Designing an antibody Fv against a Bacteroidota stress responsive protein

Target sequence: MIRHIVMFKLKQEYSAEEKAKYAAEIKEKLVMLPAKIPVIKKYEVGLDVLQTDRSYDIVLIAEFEDIKALDKYTVHPDHQEAVVLIRKHRNEIAVLDYKF

Starting Fv, with each chain numbered sequentially (heavy residues are marked H:, light residues L:, and target residues have no prefix): VH: DVQLQESGPSLVKPSQTLSLTCSVTGDLFWEDFWSWIRKFPGNRLEYMGYVLYSGGAEYNPSLKSRISITRDTSKNQYYLDLNSVTTEDTATYYCANLLDRYWGQGTLVTVSA VL: DIVLTQSPATLSVTPGNSVSLSCRASQSVGNHLHWYQQKSHESPRLLIKAANTRASGIPSRFSGSGSGTDFTLSINSVETEDFGMYFCQQVHDLLYTFGGGTKLEIK

A model of the two together, with the target as the first chain:
């Protein structure tokens, strides 16, 4: 099994209201993916609640059977539409993939 | 924004290997995948294959054992190798990032004796 | 392999008139279909993504419709800069494919 963890910050120039709006839009688009992408075993999207200067804004935690399943998820057209939205609004990203 | 530029020879002889480089600059994203696409004389487009940042790749079955798409993430370069070319491989070759629909300018490669 | 059939192959139009271009898939692709424009000596430019969503910067005279196997690109009041090649692309399966193209030319 592979656990896939992605965290990202939204653009610094966004107001708090803009960040909340765009984070909600991104979460809505991401949470629809498990129904469309069969290789997803588990899928969680969280929004940060503390909002400190160390905080990221959004976390995705997903699980896949293996790296091939993760690759199928990566190139999937519905996932790519979500990535286009994320890429438009994100400032920083951190990714971790590990076996378990 | 992402910029892509193809480079390599414009003329290749039959039976040789066609080798092209895609150089990428700008706001790269780890979920990017990099495609090679060619346009034949007569305006037909063919999707050749892609490579992921992880190194995973998939190829058009019509090109099977002749094609290799690789990457060097330290240089932000993506490579196409097409073996055993014939005159029917004459085309304009594009590299592309299909997540945000960025295309290189294209490079015409002529296969001729 | 998913085959995309575009019709007509060539479409002649007087500027100011409206046109519709067809793309038919050999099997359902849901809404996973893109439309591109390519003018002479230029790279393809994305017009419509996901069957009906205009890409950023694309004029409102371009619109897309359809789902499954039948898709249409509409251009209302064609302008002189619109002449060129139009391609559909399916992104439903990992082996992406393109239609054969429709050439839009001045009548």
């Amino acid at each position: 099994m592979i656990r896939h963890i992605v965290m990202f910050k939204l653009k610094q120039e966004y107001s708090a209201e803009e960040k909340a709006k765009y984070a909600a839009e991104i979460k809505e688009k991401l949470v629809m993916l498990p129904a469309k992408i069969p290789v997803i075993k588990k899928y969680e999207v969280g929004l940060d609640v503390l909002q400190t200067d160390r905080s990221y804004d959004i976390v995705l935690i997903a699980e896949f059977e293996d790296i091939k399943a993760l690759d199928k998820y990566t190139v999937h057209p519905d996932h790519q539409e979500a990535v286009v939205l994320i890429r438009k609004h994100r400032n920083e990203i951190a990714v971790l993939d590990y076996k378990f | 924004d992402v910029q892509l530029q193809e480079s390599g020879p414009s003329l290749v002889k039959p039976s040789q290997t066609l080798s092209l480089t895609c150089s990428v600059t700008g706001d790269l994203f780890w979920e990017d995948f990099w495609s090679w696409i060619r346009k034949f004389p007569g305006n037909r487009l063919e999707y050749m294959g892609y490579v992921l940042y992880s190194g995973g790749a998939e190829y058009n079955p019509s090109l099977k054992s002749r094609i290799s798409i690789t990457r060097d993430t330290s240089k932000n370069q993506y490579y196409l190798d097409l073996n055993s070319v014939t005159t029917e491989d004459t085309a304009t070759y594009y590299c592309a990032n299909l997540l945000d629909r960025y295309w290189g300018q294209g490079t015409l490669v002529t296969v001729s004796a | 392999d998913i085959v995309l059939t575009q019709s007509p192959a060539t479409l002649s139009v007087t500027p100011g008139n409206s046109v519709s271009l067809s793309c038919r898939a050999s099997q359902s692709v849901g809404n996973h279909l893109h439309w591109y424009q390519q003018k002479s000596h230029e790279s393809p430019r994305l017009l419509i993504k996901a069957a009906n969503t205009r890409a950023s910067g694309i004029p409102s005279r371009f619109s897309g419709s359809g789902s499954g196997t039948d898709f249409t690109l509409s251009i209302n009041s064609v302008e002189t800069e619109d002449f060129g090649m139009y391609f559909c692309q399916q992104v439903h399966d990992l082996l992406y494919t393109f239609g054969g193209g429709t050439k839009l030319e001045i009548k």

All structures and binding outcomes here are computational estimates, and none has been measured.

1. The first step is H:E31Y/H:S54R. H:E31 in CDR-H1 hydrogen-bonds to H79 and touches V83, while H:S54 in CDR-H2 only grazes D71. Computed binding goes up, and this becomes the baseline. The tyrosine retains both neighbors and hydrogen-bonds to H4. The arginine forms a salt bridge with D71 and hydrogen bonds to T74 and the L70 backbone. Both seem to benefit from longer reach.

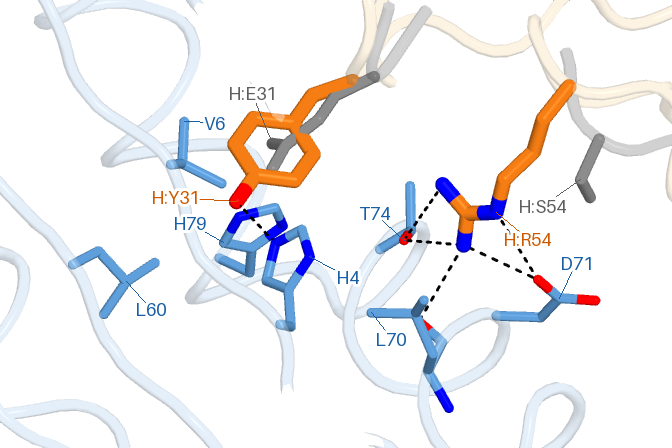
H:E31Y/H:S54R near H4, H79 and D71, with old side chains gray, new ones orange and target residues blue. Throughout, dashed lines are the polar contacts of just the one model drawn; the description keeps to bonds found in a majority of the models.

2. Next comes H:G56S/H:D100T. The glycine brushes D71, and the CDR-H3 aspartate has no steady contact. Predicted affinity rises, and both changes are kept. H:S56 hydrogen-bonds to D71, a plausible source of the gain, although H:T100, which holds no steady contact here, could help indirectly.

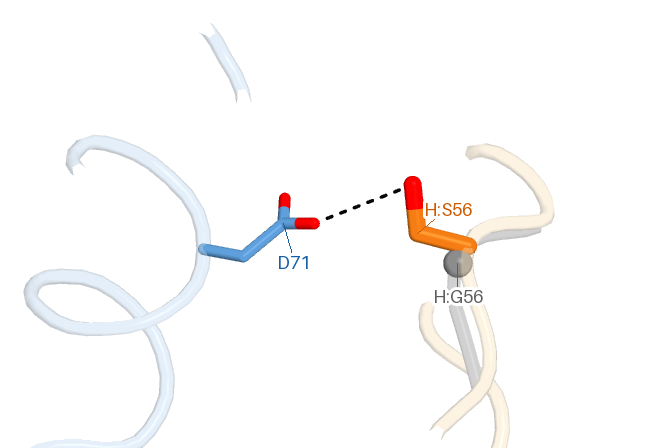
H:G56S beside D71.

3. H:W30L/L:Y96L replaces a tryptophan lying against the strand residues H4 and V95, and a tyrosine skimming V75. The design ranks worse and is set aside. H:L30 touches I93 and V95 but misses H4, and L:L96 loses the target. Leucine may cover these surfaces less well than a ring.

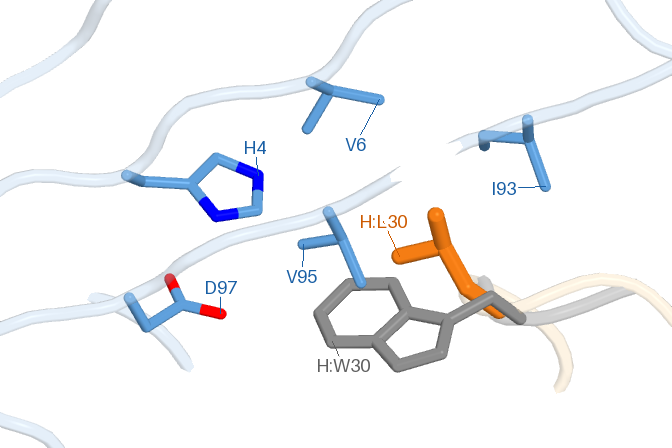
H:W30L near H4, I93 and V95.

4. H:L99I/H:T100E alters a leucine that grazes Q80 and a threonine without steady contacts. The pair is predicted to be neutral, so the baseline stays. Isoleucine settles against Q80, apparently to little effect, and the glutamate finds no partner.

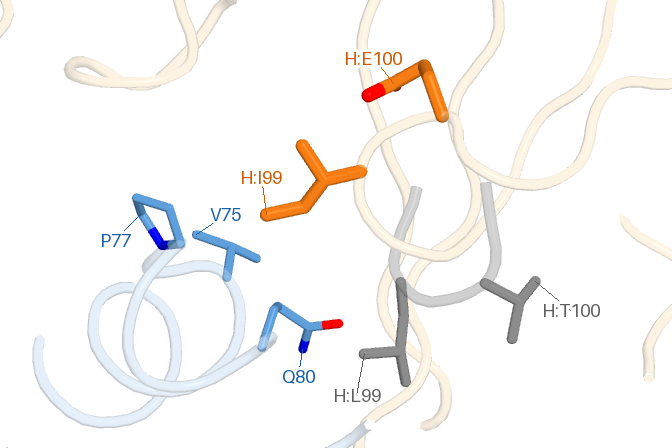
H:L99I/H:T100E near P77 and Q80, with the old binder overlaid on the new pose.

5. In H:F29I/H:Y31H, the phenylalanine starts among V83, I86, R90 and I93, and the tyrosine against H4, H79 and V83. Computed binding goes down sharply, and neither change is kept. H:I29 loses steady contact, H:H31 touches only I93, and neighboring H:W30 lets go of H4 and V95. The two original rings probably help seat the whole loop.

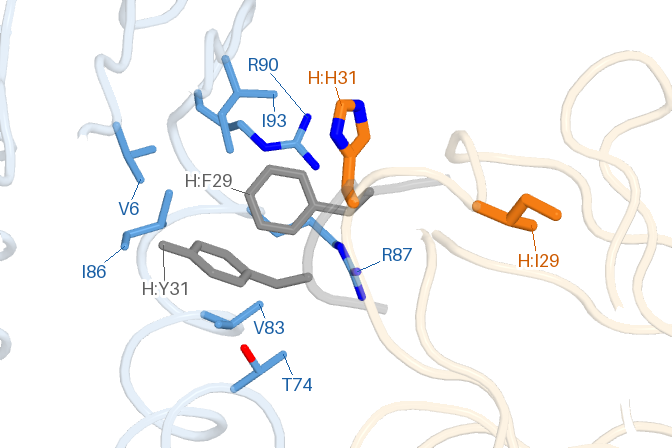
H:F29I/H:Y31H near V83, I86, R90 and I93.

6. H:W30Y/H:Y31F/H:L99S changes the tryptophan on H4 and V95, the tyrosine hydrogen-bonded to H4, and the leucine beside Q80. This ranks better and becomes the baseline. H:Y30 rests on I93 and V95, and H:S99 hydrogen-bonds to Q80. H:F31 gives up the hydroxyl's bond but adds V6, I93 and a backbone hydrogen bond to Q80. A nonpolar ring may suit this largely hydrophobic site, though the three contributions cannot be separated.

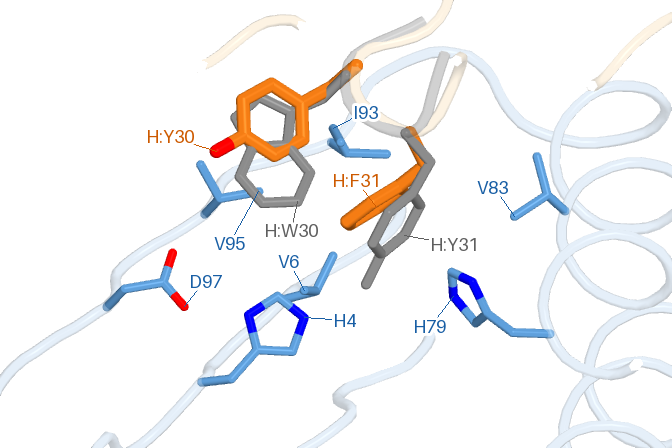
H:W30Y/H:Y31F near H4, V6, V83, I93 and V95.

7. H:F29D/L:H92N exchanges the ring contacting V83, I86, R87, R90 and I93, plus a histidine with no steady contact. Predicted affinity falls, leaving the baseline in place. H:D29 touches R87 and forms a salt bridge with R90, while L:N92 stays unengaged. The charge pair seems a poor trade for the lost hydrophobic contacts.

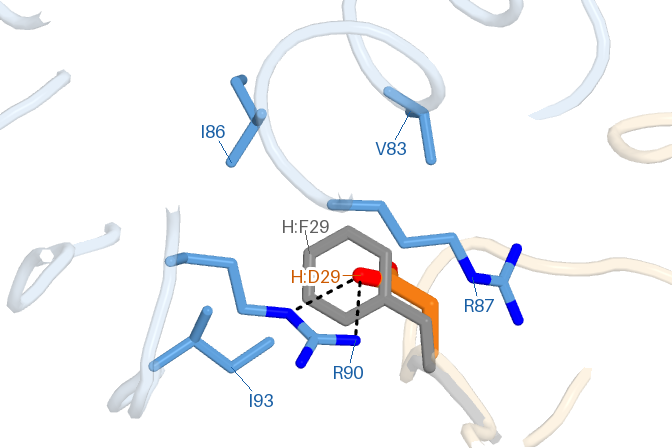
H:F29D near V83, R87, R90 and I93.

8. H:F29I/H:R54H/L:V91L involves the same phenylalanine, the arginine paired with D71, and a valine against P77. The result ranks far worse and is dropped. The pose shifts, and H:I29 again has no steady contact. H:H54 keeps only a hydrogen bond to D71, while L:L91 still meets P77. Weakening two heavy-chain anchors together is the likely cause.

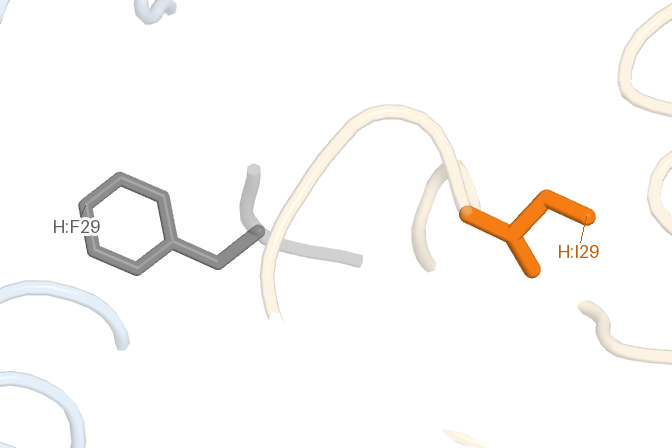
H:F29I, with the old binder overlaid on the new pose and no target residue close enough to draw.

9. H:F29L/H:L52N/L:L94W changes that ring again, along with one leucine against D71 and T74 and another grazing K72 and V75. The combination is predicted to be deleterious and is not kept. H:L29 holds R87, R90 and I93 but misses V83 and I86. H:N52 only skims D71, and L:W94 makes no steady contact. Reduced packing may explain the decline.

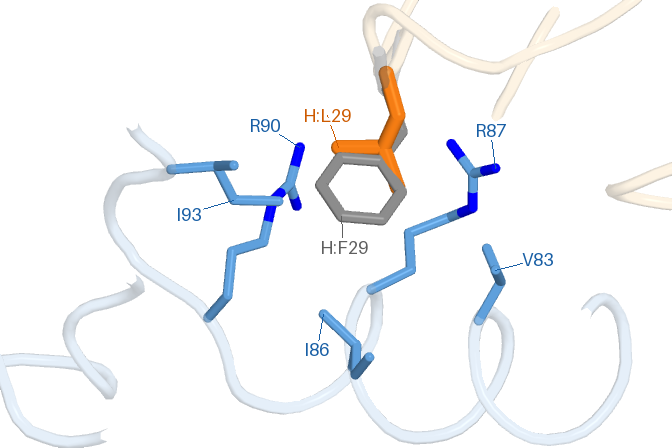
H:F29L near V83, I86, R87 and I93.

10. H:F29H/H:F33Y substitutes two phenylalanines, the first beside V83 and I93, the second against V75 and Q80. Predicted affinity falls steeply, so the baseline stands. H:Y33 preserves its contacts, but H:H29 retains only V83 and R87. A smaller, polar ring probably fits this hydrophobic patch poorly.

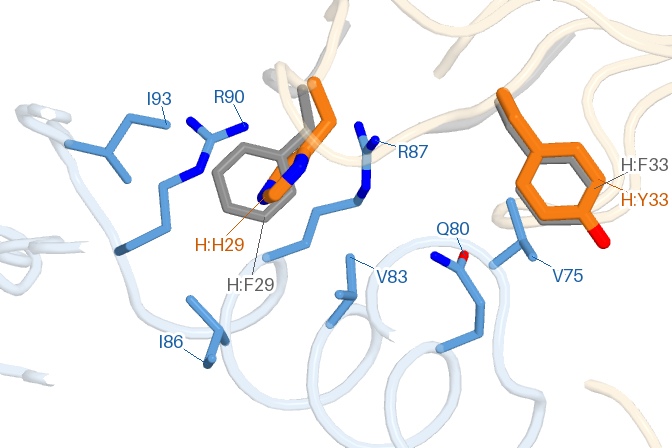
H:F29H/H:F33Y near V75, Q80, V83 and R87.

11. H:F33Y/L:L94M repeats the change at the ring touching V75 and Q80, now with the leucine at the edge of K72 and V75. Computed binding holds about level, and the baseline is unchanged. Tyrosine keeps the same partners, and methionine lies more firmly against K72 and V75. The apparent tolerance of H:Y33 points to H:F29H as the main liability in step 10.

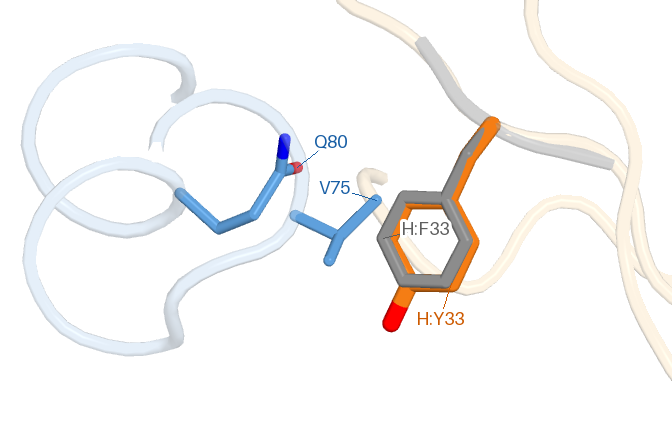
H:F33Y beside V75 and Q80.

12. H:D27G/H:F31S replaces an aspartate that has a salt bridge to R90 and a backbone bond to R87, and the ring touching H4, V6, H79, V83 and I93. Computed binding goes down markedly, and the pair is discarded. Glycine loses both interactions, while serine keeps only V83 and the Q80 backbone bond. Lost charge pairing and an underfilled site probably both matter.

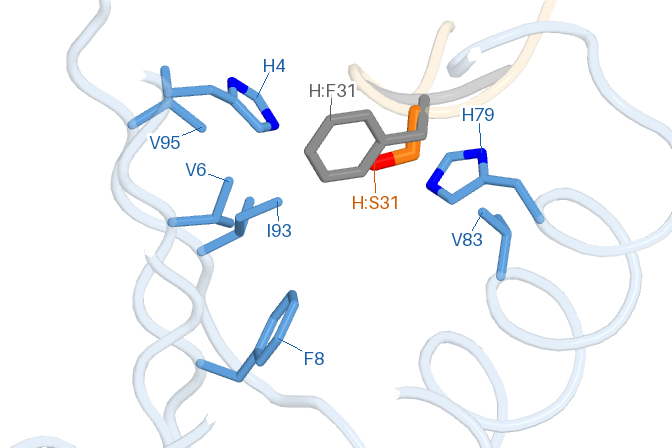
H:F31S near H4, V6, H79 and V83.

13. H:D27S/H:F31Y revisits the aspartate paired with R90 and the ring between H4 and V83. It ranks worse and is not adopted. Serine preserves the R87 backbone bond without the salt bridge. Tyrosine hydrogen-bonds to H4 and reaches F8, but leaves V6 and I93. Either loss could be responsible.

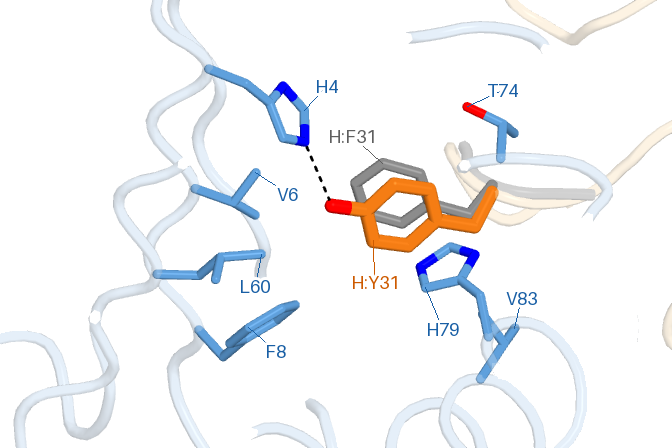
H:F31Y near H4, V6, F8 and V83.

14. L:N52S/L:V91I changes an asparagine with no steady contact and the valine on P77. The outcome is predicted to be neutral, and the baseline remains. Serine is likewise unengaged and isoleucine still touches P77, consistent with so little difference.

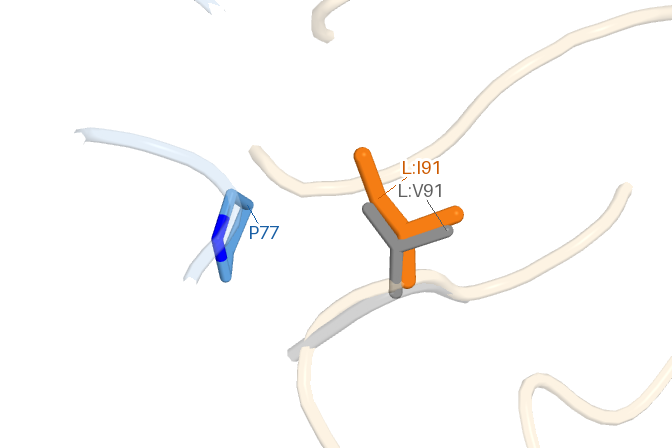
L:V91I beside P77.

15. H:F33A/H:T100W/L:V91N alters the ring on V75 and Q80, a threonine that now touches R87, and the valine on P77. Predicted affinity falls, and the changes are set aside. H:A33 and H:W100 make no steady contact, and H:S99 loses its bond to Q80, though L:N91 stays on P77. Nearby leucines pick up V75, apparently without compensating.

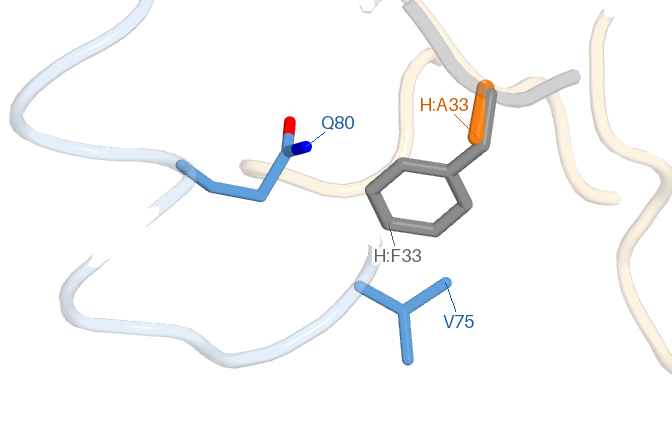
H:F33A near V75 and Q80.

16. H:Y30F/H:F31S/H:F33D changes three CDR-H1 rings, which lie respectively on I93 and V95, between H4 and V83, and on V75 and Q80. The design ranks far worse and is not kept. The pose moves: H:F30 loses steady contact, H:S31 only grazes R90, and H:D33 skims T74 and Q80. Swapping two rings for small polar groups probably unseats the loop.

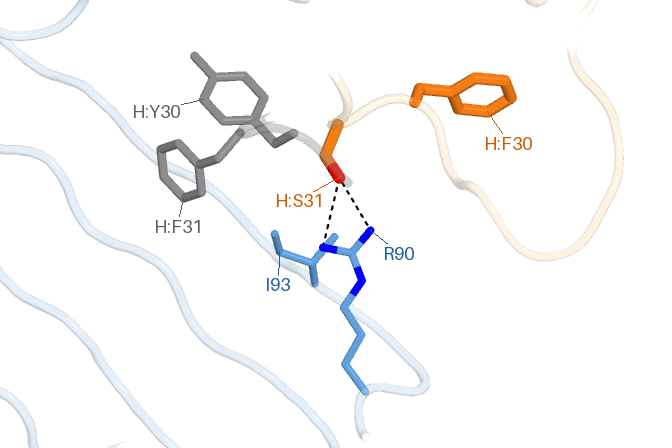
H:Y30F/H:F31S near R90 and I93, with the old binder overlaid on the new pose.

The best design comes from step 6 and carries H:W30Y/H:E31F/H:S54R/H:G56S/H:L99S/H:D100T. Its predicted binding is far better than that of the start, and its interface is modelled with confidence.

Final sequence: VH: DVQLQESGPSLVKPSQTLSLTCSVTGDLFYFDFWSWIRKFPGNRLEYMGYVLYRGSAEYNPSLKSRISITRDTSKNQYYLDLNSVTTEDTATYYCANLSTRYWGQGTLVTVSA VL: DIVLTQSPATLSVTPGNSVSLSCRASQSVGNHLHWYQQKSHESPRLLIKAANTRASGIPSRFSGSGSGTDFTLSINSVETEDFGMYFCQQVHDLLYTFGGGTKLEIK

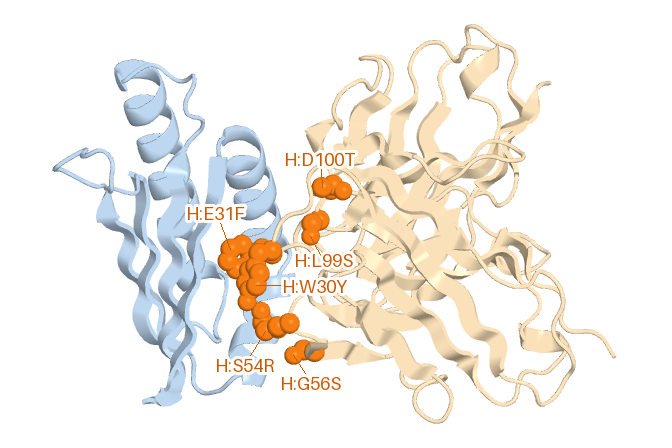
The final complex, with the target pale blue, the binder pale orange and side chains that differ from the start as orange spheres.

The predictions favor an aromatic CDR-H1 against the target's helix and strand surface. Phenylalanine is preferred at H:29, over V83, I86 and I93, and at H:31, between H4, V6, H79 and V83. Tyrosine at H:30 covers I93 and V95, and either phenylalanine or tyrosine serves at H:33, against V75 and Q80.

Around this core, the favored design matches polar partners: H:D27 with R90, H:D32 with R87, H:R54 and H:S56 with D71, and H:S99 with Q80. The light chain contributes at P77, D78 and E81, but no step changing it improves computed binding.

Since the changes came in groups, individual preferences remain inferences. The predictions argue most consistently against replacing H:F29, and also against putting small polar residues at H:31, removing the ring at H:33, or giving up the negative charge at H:27.